# Editing a nanobody against S-protein homolog 17

The target, S-protein homolog 17 from Brassicaceae: MKNLSIFMFVFSLCMFGHVSRARIRIANELKFKKNLWMRCYSKDDVLGPHIIPIGGHFLDYFGTNFWGTTRFMCTLRQGPNYIHYQSFTAFKLFSMEDHGGLWDWRAREDGIYLKKEGNKFIKNPVNMHKVYDWIN

The starting nanobody, numbered sequentially along its chain: QVQLQESGGGLVQPGGSLRLSCAASGTLSGTSVMGWYRQAPGKERELVASIDGKGRTAYAESVEGRFTISRDNVKNTLYLQMNSLKPEDTAMYYCRDFTDDSWGQGTQVTVSS

In silico complex, binder last:
């Protein structure tokens, strides 16, 4: 049955997520010894608030859920009194490689950059690129 | 307001280790963000490690792989394990509670041959 085969295929791929946990990385690549403030949340978890030292990063591992609804929203803040900020979707399951993949965010002076790495079975990487400007 | 007191500083040879402690006089919030700063003579204080209430950590690039921050919420104590110490790690080390904006008085770490 076509529907049963699709179900078994989807179930098998979701089980990979439980074995190989996905990751969010947030790196502070700002200048002038500036700290980076962060807070993220999903339906099931709150990451932070946290403060990332210059040149440092925050890394969190999590399981992706069976139904593919895992999503993290993040706010990053920097500058004097943390007035420069951005809020954005920091992780969302778009494709099979996101089950156990890495979303690698870099906070830079001119904006927020993303590099994606797939999981160990599907390597489909996304090269480092700017996604957001800071809101001032 | 929580009062913080650092200890464990001292004189150590390059490549040596020290463990700093920061005792809190009150109960730390389970959501508090805490960190270790250092200040060398003539330099600004800089954050070198931070930890949130759930134990997730972040480190400055200059100390990553060598320093480990941890906290014990039962003992209300923050720790900094410093390994592979270098002369450039010489500084006054301060503990801070970001939630309460509290500082300790500092403990001196000196790394020299």
């Amino acid at each position: 049955m076509k529907n049963l085969s699709i179900f078994m295929f989807v179930f098998s791929l979701c089980m990979f997520g439980h074995v190989s946990r996905a990751r969010i990385r947030i790196a502070n690549e700002l200048k002038f010894k500036k700290n980076l403030w962060m807070r993220c949340y999903s339906k099931d978890d709150v990451l932070g608030p946290h403060i990332i030292p210059i040149g440092g990063h925050f890394l969190d591992y999590f399981g992706t859920n069976f139904w593919g609804t895992t999503r993290f929203m993040c706010t990053l803040r920097q500058g004097p009194n943390y007035i420069h900020y951005q809020s954005f979707t920091a992780f969302k399951l778009f494709s099979m490689e996101d089950h156990g993949g890495l979303w690698d965010w870099r906070a830079r002076e001119d904006g927020i950059y993303l590099k994606k790495e797939g999981n160990k079975f599907i390597k489909n990487p996304v090269n480092m690129h700017k996604v957001y400007d800071w809101i001032n | 307001q929580v009062q913080l007191q650092e200890s464990g500083g001292g004189l150590v040879q390059p490549g040596g280790s020290l463990r700093l402690s920061c005792a809190a006089s009150g109960t730390l919030s389970g959501t508090s963000v805490m960190g270790w700063y250092r200040q060398a003579p003539g330099k600004e204080r800089e954050l070198v490690a931070s930890i949130d209430g759930k134990g997730r950590t972040a480190y400055a690039e200059s100390v990553e792989g060598r320093f480990t921050i941890s906290r014990d919420n039962v003992k209300n104590t923050l720790y900094l394990q410093m390994n592979s110490l270098k002369p450039e790690d010489t500084a006054m080390y301060y503990c801070r509670d970001f939630t309460d904006d509290s500082w300790g008085q500092g403990t001196q770490v000196t790394v020299s041959s």

All structures and binding effects here are computed from a model's assessment of the interface; none was measured.

## Step 1: Y59R

The starting design served as the first reference. Its Tyr59, in CDR2, only grazed target Pro53 and Gly55 through His57.

My guess from the prediction was that Y59R left binding unchanged. Arginine brushed the same residues, apparently finding little use for its charge, while binder Arg56 lost its hydrogen bond to the target's Val46 backbone. The reference stayed.

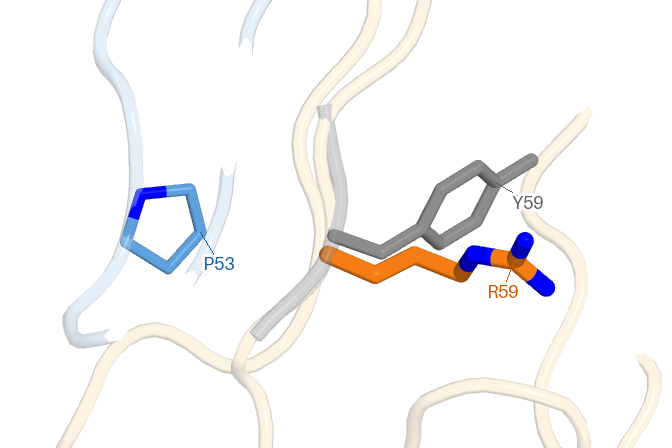
Y59R near target Pro53, with the old side chain gray, the new one orange and target residues blue. Each close-up shows one of several predicted models, with close polar atoms joined by dashes; only those that persist from model to model count as bonds in the text.

## Step 2: A58N

Binder Ala58, also in CDR2, rested against target Ile52.

A58N yielded a far looser predicted binder and was dropped. The model could not place it reliably, perhaps because asparagine was too large for this spot.

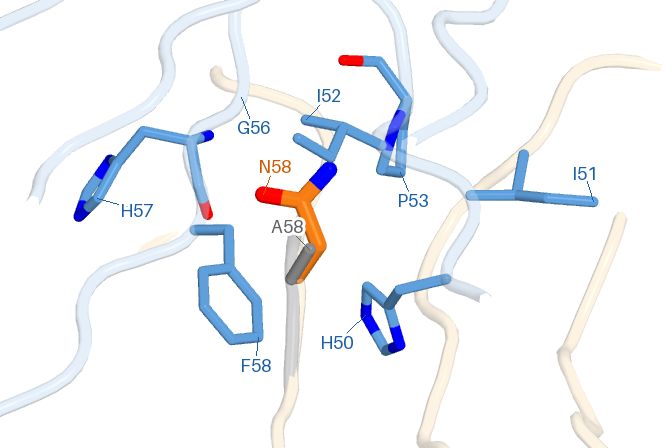
A58N overlaid on the reference pose, among target His50 to Pro53 and Gly56 to Phe58.

## Step 3: R56K and Y59N

In CDR2, Arg56 formed a salt bridge with target Asp45, hydrogen-bonded to the Val46 backbone and lay against Leu47 and Phe58. Tyr59 made its glancing contacts.

The pair was predicted to benefit binding and became the reference. Lys56 kept target Phe58 but now paired with Asp60 and hydrogen-bonded to the Leu59 backbone, while Asn59 stayed peripheral. Binder Val33, Tyr37 and Glu46 gained contacts with target Ile51, Asn35 and Lys33 respectively, and binder Lys54 lost its salt bridge to Asp45. Lysine's new partners may explain the gain, though neither swap was tested alone.

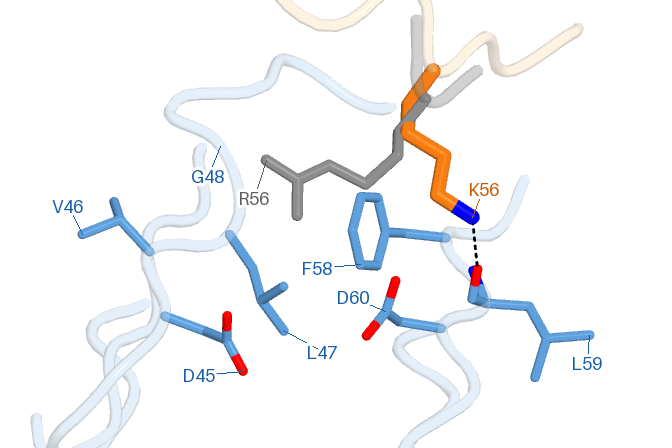
R56K with target Asp45 to Gly48 and Phe58 to Asp60.

## Step 4: A58S and D100R

Binder Ala58 now sat against target Ile52 and Pro53. Asp100, in CDR3, had no lasting contact.

I'd call this pair a heavy loser for predicted binding, and it was discarded. No dependable complex emerged, so contacts could not show whether the added hydroxyl or the charge reversal mattered.

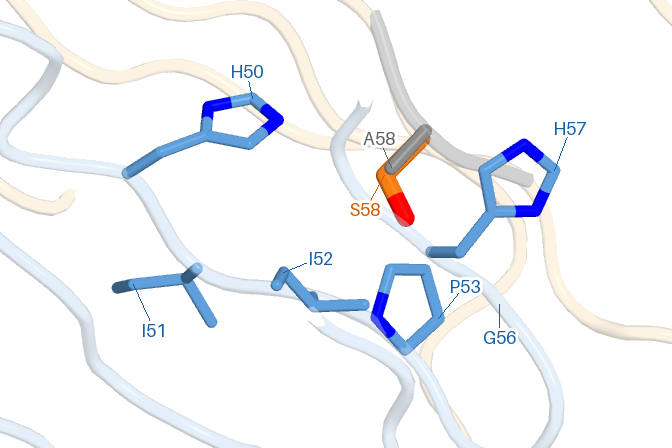
A58S overlaid on the reference pose, near target His50 to Pro53.

## Step 5: D52L, K54W and A58Q

All three swaps fell in CDR2. Asp52 leaned on target His50, Lys54 hydrogen-bonded to the target's Val46 backbone, and Ala58 met Ile52 and Pro53.

The model suggested that the trio weakened binding severely, so the reference held. The binder's placement was uncertain; removing two charges while adding bulk may have disrupted the loop's fit.

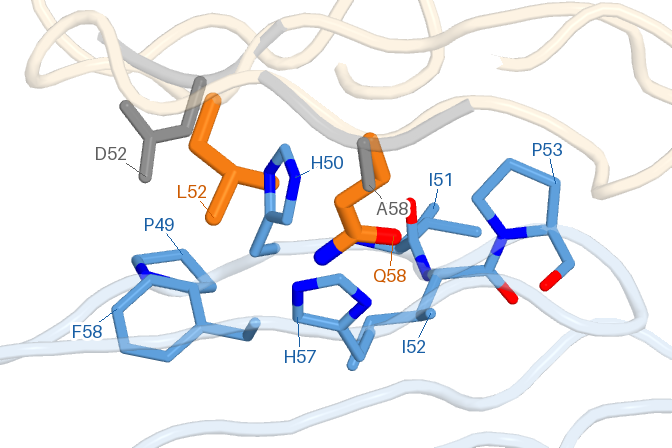
D52L and A58Q overlaid on the reference pose, beside target Pro49 to Pro53.

## Step 6: D52T and N59Y

Binder Asp52 lay against target His50, and Asn59 skimmed Pro53, Gly55 and Gly56.

These swaps gave a much looser binder in the prediction and were not kept. Thr52 still met target His50 and Tyr59 remained marginal, but binder Ser50, Lys54 and Lys56 lost hydrogen bonds to target His50, Val46 and Leu59 respectively. Aspartate may have helped hold the surrounding loop in place.

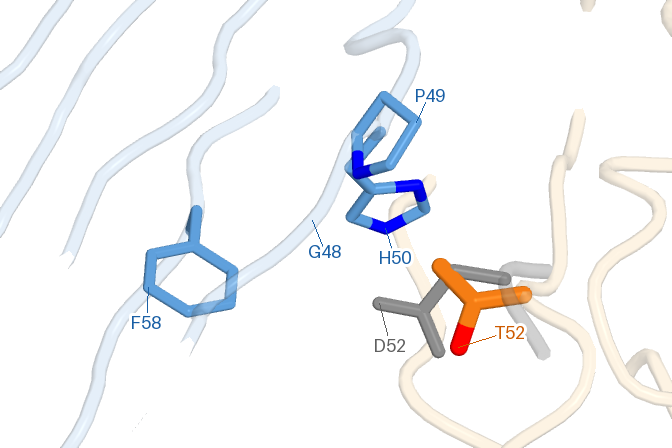
D52T with target Gly48, Pro49, His50 and Phe58.

## Step 7: D52T, A58S and N59Y

This step repeated those swaps and also replaced binder Ala58, the neighbor of target Ile52 and Pro53.

The combination was predicted to be highly detrimental and was set aside. It had no trustworthy binding position, so serine apparently could not offset the other changes.

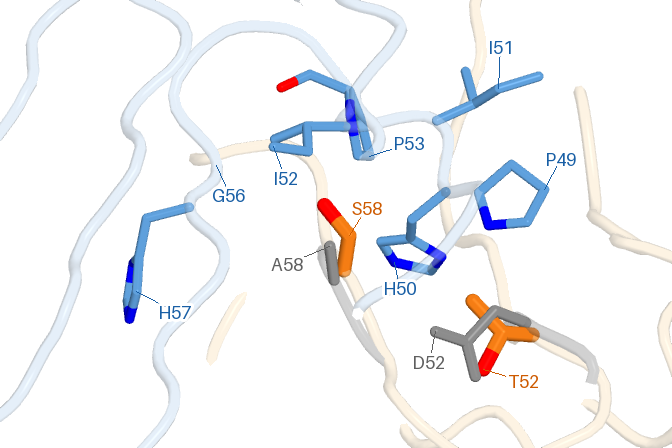
A58S and D52T overlaid on the reference pose, near target Pro49 to Pro53.

## Step 8: S32A and V33I

In CDR1, Ser32 had no regular partner and Val33 touched target Ile51.

I'd call the pair neutral for modelled binding, and the reference stayed. Ala32 remained unengaged, while the longer Ile33 also reached target Pro49 and His50. The extra contact seemed to bring no advantage.

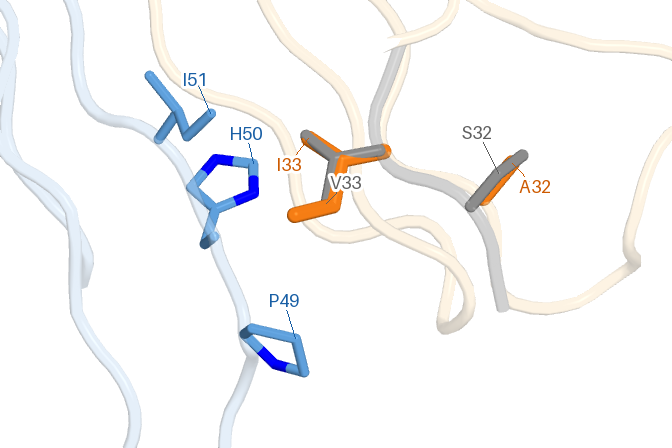
V33I and S32A with target Pro49, His50 and Ile51.

## Step 9: G30S and N59Y

Gly30, in CDR1, made no consistent contact, and binder Asn59 lightly touched the target around Pro53.

My reading of the prediction was that binding stayed about level, so neither swap was adopted. Ser30 found no partner, Tyr59 grazed target Pro53 through His57, and binder Val33 slipped off Ile51. With N59Y tolerated here, D52T became the likelier cause in steps 6 and 7.

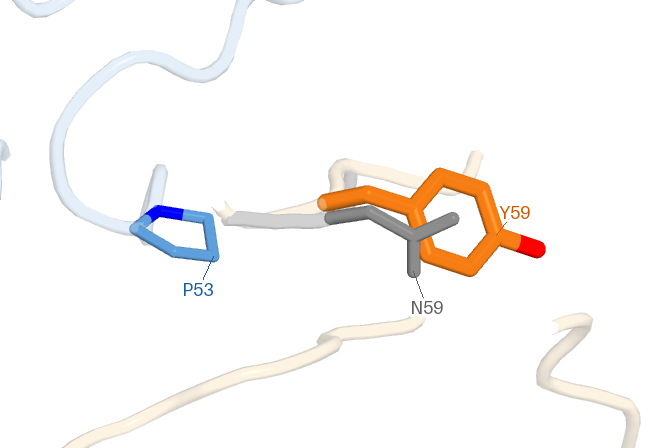
N59Y beside target Pro53.

## Step 10: D52Y and K56R

Binder Asp52 rested on target His50, while Lys56 engaged Phe58, Leu59 and Asp60.

The swaps produced a far weaker predicted binder, which was dropped. No convincing complex formed. Arginine had been accommodated in the starting design, making the bulky tyrosine my main suspect.

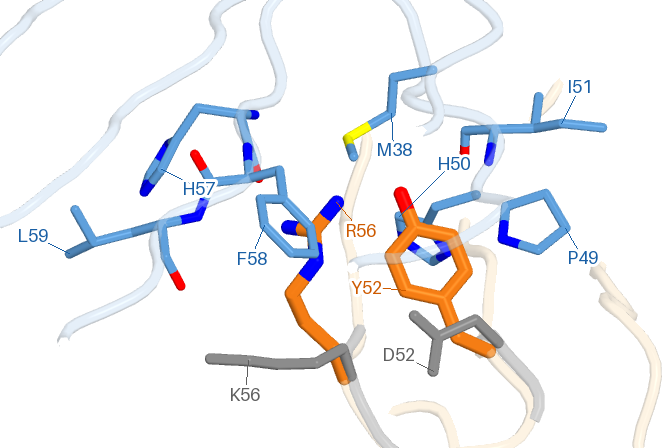
K56R and D52Y overlaid on the reference pose, near target Pro49 to Ile51 and His57 to Leu59.

## Step 11: M34L, A58S and N59Y

Met34, in CDR1, had no persistent target contact. Binder Ala58 met target Ile52 and Pro53, and Asn59 brushed the surface nearby.

This set was predicted to help binding and became the reference. Ser58 nestled against target His50 and Ile52, hydrogen-bonding to His50 and the His57 backbone. Binder Asp52 gained a hydrogen bond to His50 as binder Ser50 lost its own. Leu34 had no steady partner and Tyr59 stayed marginal.

A small hydroxyl plausibly suited this site, although no step isolated it. The losses in steps 4 and 7 may have come from the accompanying swaps.

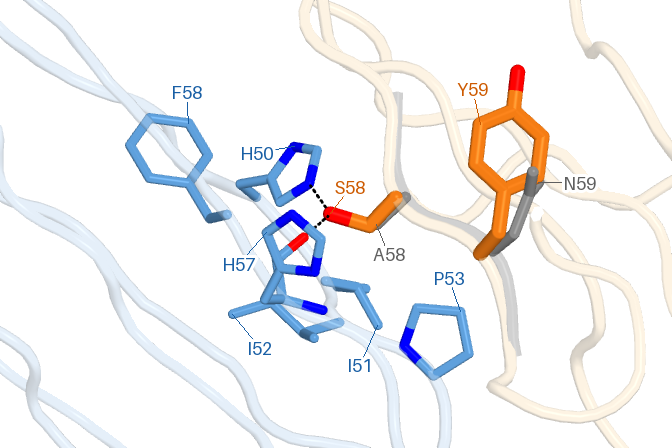
A58S and N59Y with target His50 to Pro53, His57 and Phe58.

## Step 12: V33Y, T57A and S58A

Binder Val33 touched target Ile51, Thr57 grazed His50 and His57, and Ser58 hydrogen-bonded to both of those residues.

I'd call this trio a major loser in the prediction; it was not kept. The model found no reliable arrangement. Losing the serine hydroxyl or crowding target Ile51 could each have contributed.

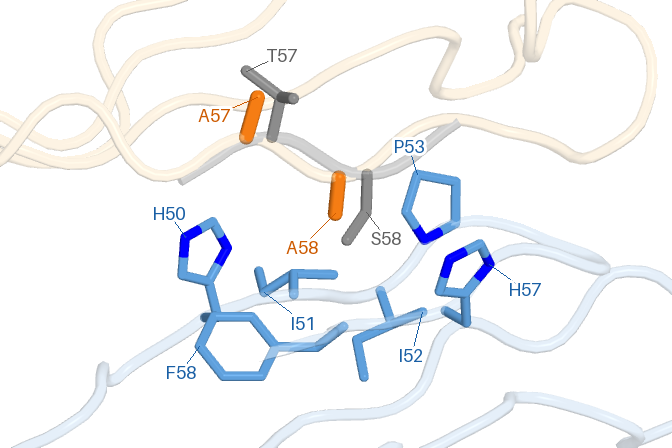
S58A and T57A with target His50 to Pro53, His57 and Phe58.

## Step 13: D52M

Binder Asp52 both lay against target His50 and hydrogen-bonded to it.

By the model's estimate, D52M weakened binding sharply, and aspartate stayed. The variant could not be placed with confidence. A long, nonpolar methionine probably made a poor substitute for a compact carboxylate beside histidine.

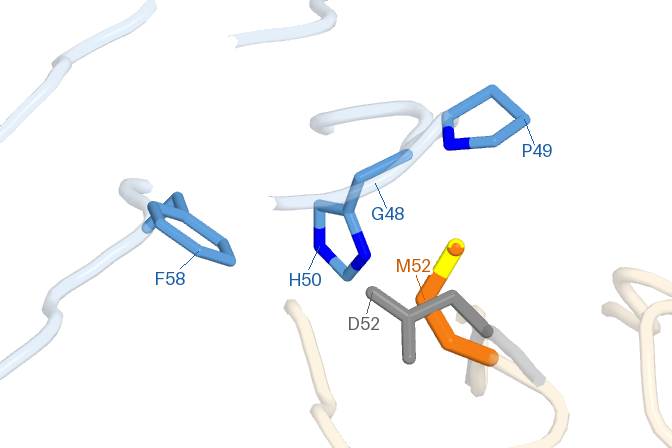
D52M overlaid on the reference pose, with target Gly48 to His50 and Phe58.

## Step 14: T57Y

Thr57, in CDR2, made only faint contact with target His50 and His57.

T57Y yielded a predicted binder equivalent to the reference and was not adopted. The ring touched the same residues just as lightly, suggesting room to spare. Binder Ser58 gained contact with target Pro53, while Lys56 lost its bond to the Leu59 backbone.

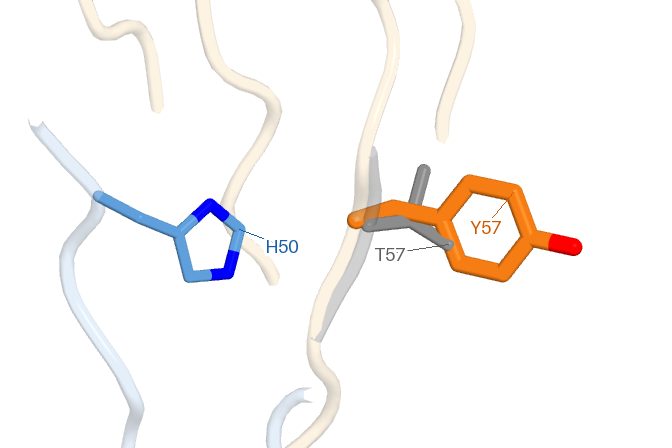
T57Y near target His50.

## Step 15: Y59F

Binder Tyr59 skimmed target Pro53 and Gly55 through His57.

Y59F was predicted to be neutral, so tyrosine stayed. Phenylalanine grazed the same patch except for His57, implying that the hydroxyl contributed little.

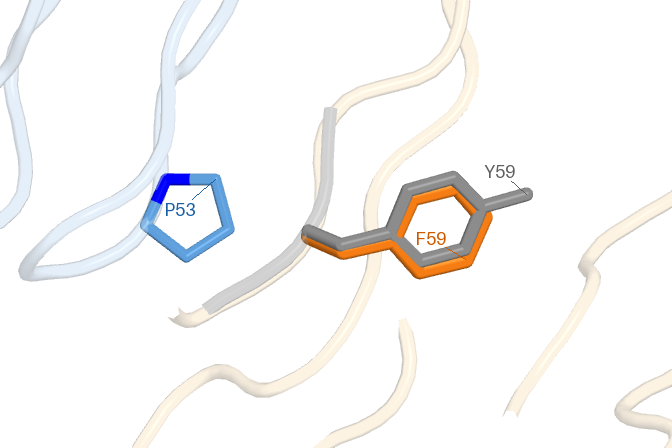
Y59F near target Pro53.

## Step 16: T99D

Thr99, in CDR3, had no stable contact with the target.

I'd call T99D a winner for predicted binding, and it became the reference. Asp99 had no stable contact either, though binder Lys54 gained a hydrogen bond to the target's Gly48 backbone. The effect may have been indirect; the contacts did not fully explain it.

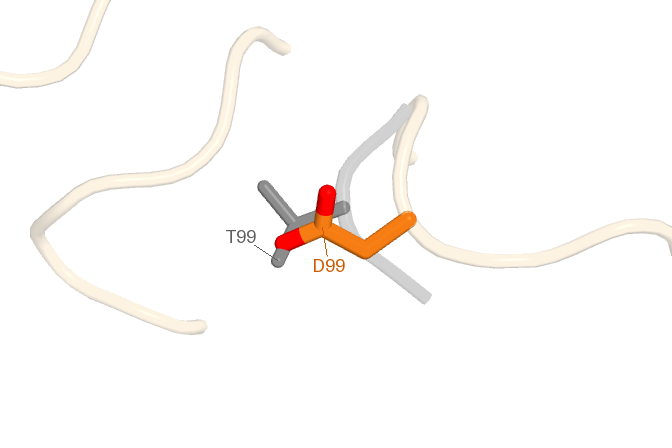
T99D, with no target residue close enough to draw.

## Step 17: D52N

Binder Asp52 still held its hydrogen bond and close contact with target His50.

My guess from the model was that D52N weakened binding greatly, so it was dropped. The binder shifted, Asn52 lost steady contact, and Lys54 and Lys56 lost their bonds to the target's Gly48 and Leu59 backbones. Since asparagine is nearly aspartate's shape, the carboxylate itself appeared to matter.

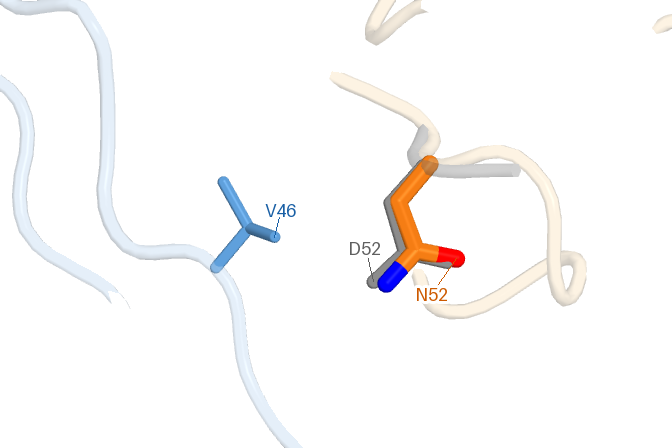
D52N near target Val46, with the earlier binder overlaid on the variant's pose.

## Step 18: K56P, S58A and F98Y

Binder Lys56 engaged target Phe58, Leu59 and Asp60, and Ser58 bonded to His50 and His57. Phe98, in CDR3, lay against target Ile51.

Together the swaps gave a far looser predicted binder and were discarded. Pro56 kept only target Phe58, Ala58 touched His50 and Ile52 without hydrogen bonds, and Tyr98 met Trp37 as well as Ile51. Binder Tyr37 and Asp52 also lost hydrogen bonds, and Glu46 lost its packing against target Lys33. The missing polar contacts probably outweighed the added aromatic one.

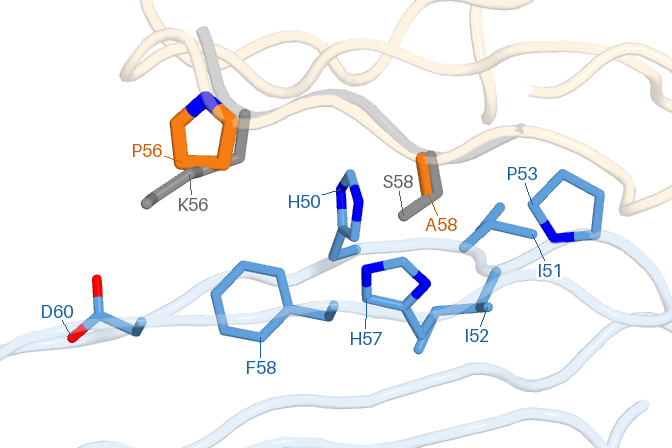
S58A and K56P with target His50 to Pro53, His57, Phe58 and Asp60.

## The resulting design

The best design came from step 16 and carried M34L, R56K, A58S and T99D, with position 59 back to tyrosine. It was predicted to bind far better than the start, with a confidently modelled interface.

Its sequence: QVQLQESGGGLVQPGGSLRLSCAASGTLSGTSVLGWYRQAPGKERELVASIDGKGKTSYAESVEGRFTISRDNVKNTLYLQMNSLKPEDTAMYYCRDFDDDSWGQGTQVTVSS

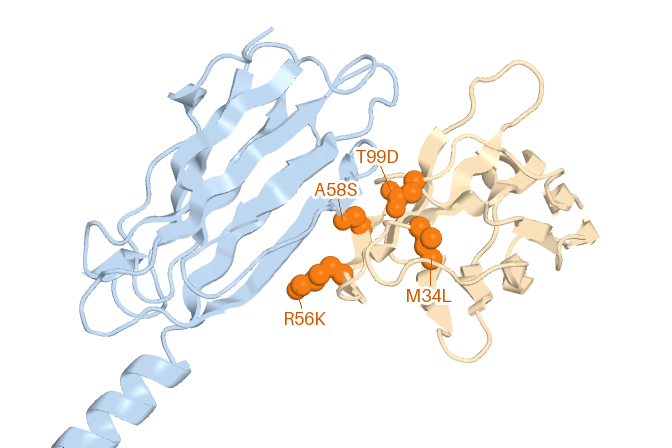
The final complex, with the target pale blue, the binder pale orange and side chains that differ from the start as orange spheres.

## What this target wants

The predictions favor a CDR2 that hydrogen-bonds to the target strands at His50 to Ile52 and Gly55 to Asp60. Aspartate at binder position 52, facing target His50, was the clearest requirement: every design replacing it fared far worse. The best design also had a small serine at 58, bonding to target His50 and His57, and a lysine at 56, reaching Phe58, Leu59 and Asp60. Both arrived alongside other swaps, so their individual value is less certain.

Around that core, binder Ser50, Lys54 and Glu61 bonded to the target backbone, and hydrophobic Val33 and Phe98 covered target Ile51. The framework contributed too, with Tyr37 and Leu47 at target Asn35 and Glu46 paired with target Lys33. Aspartate was favored at binder position 99 despite lacking steady contact, while positions 57 and 59 tolerated the substitutions tried in otherwise similar designs.

The predictions argue against replacing binder Asp52, even with asparagine, putting anything larger than serine at 58, or removing the polar groups at 56 and 58 together.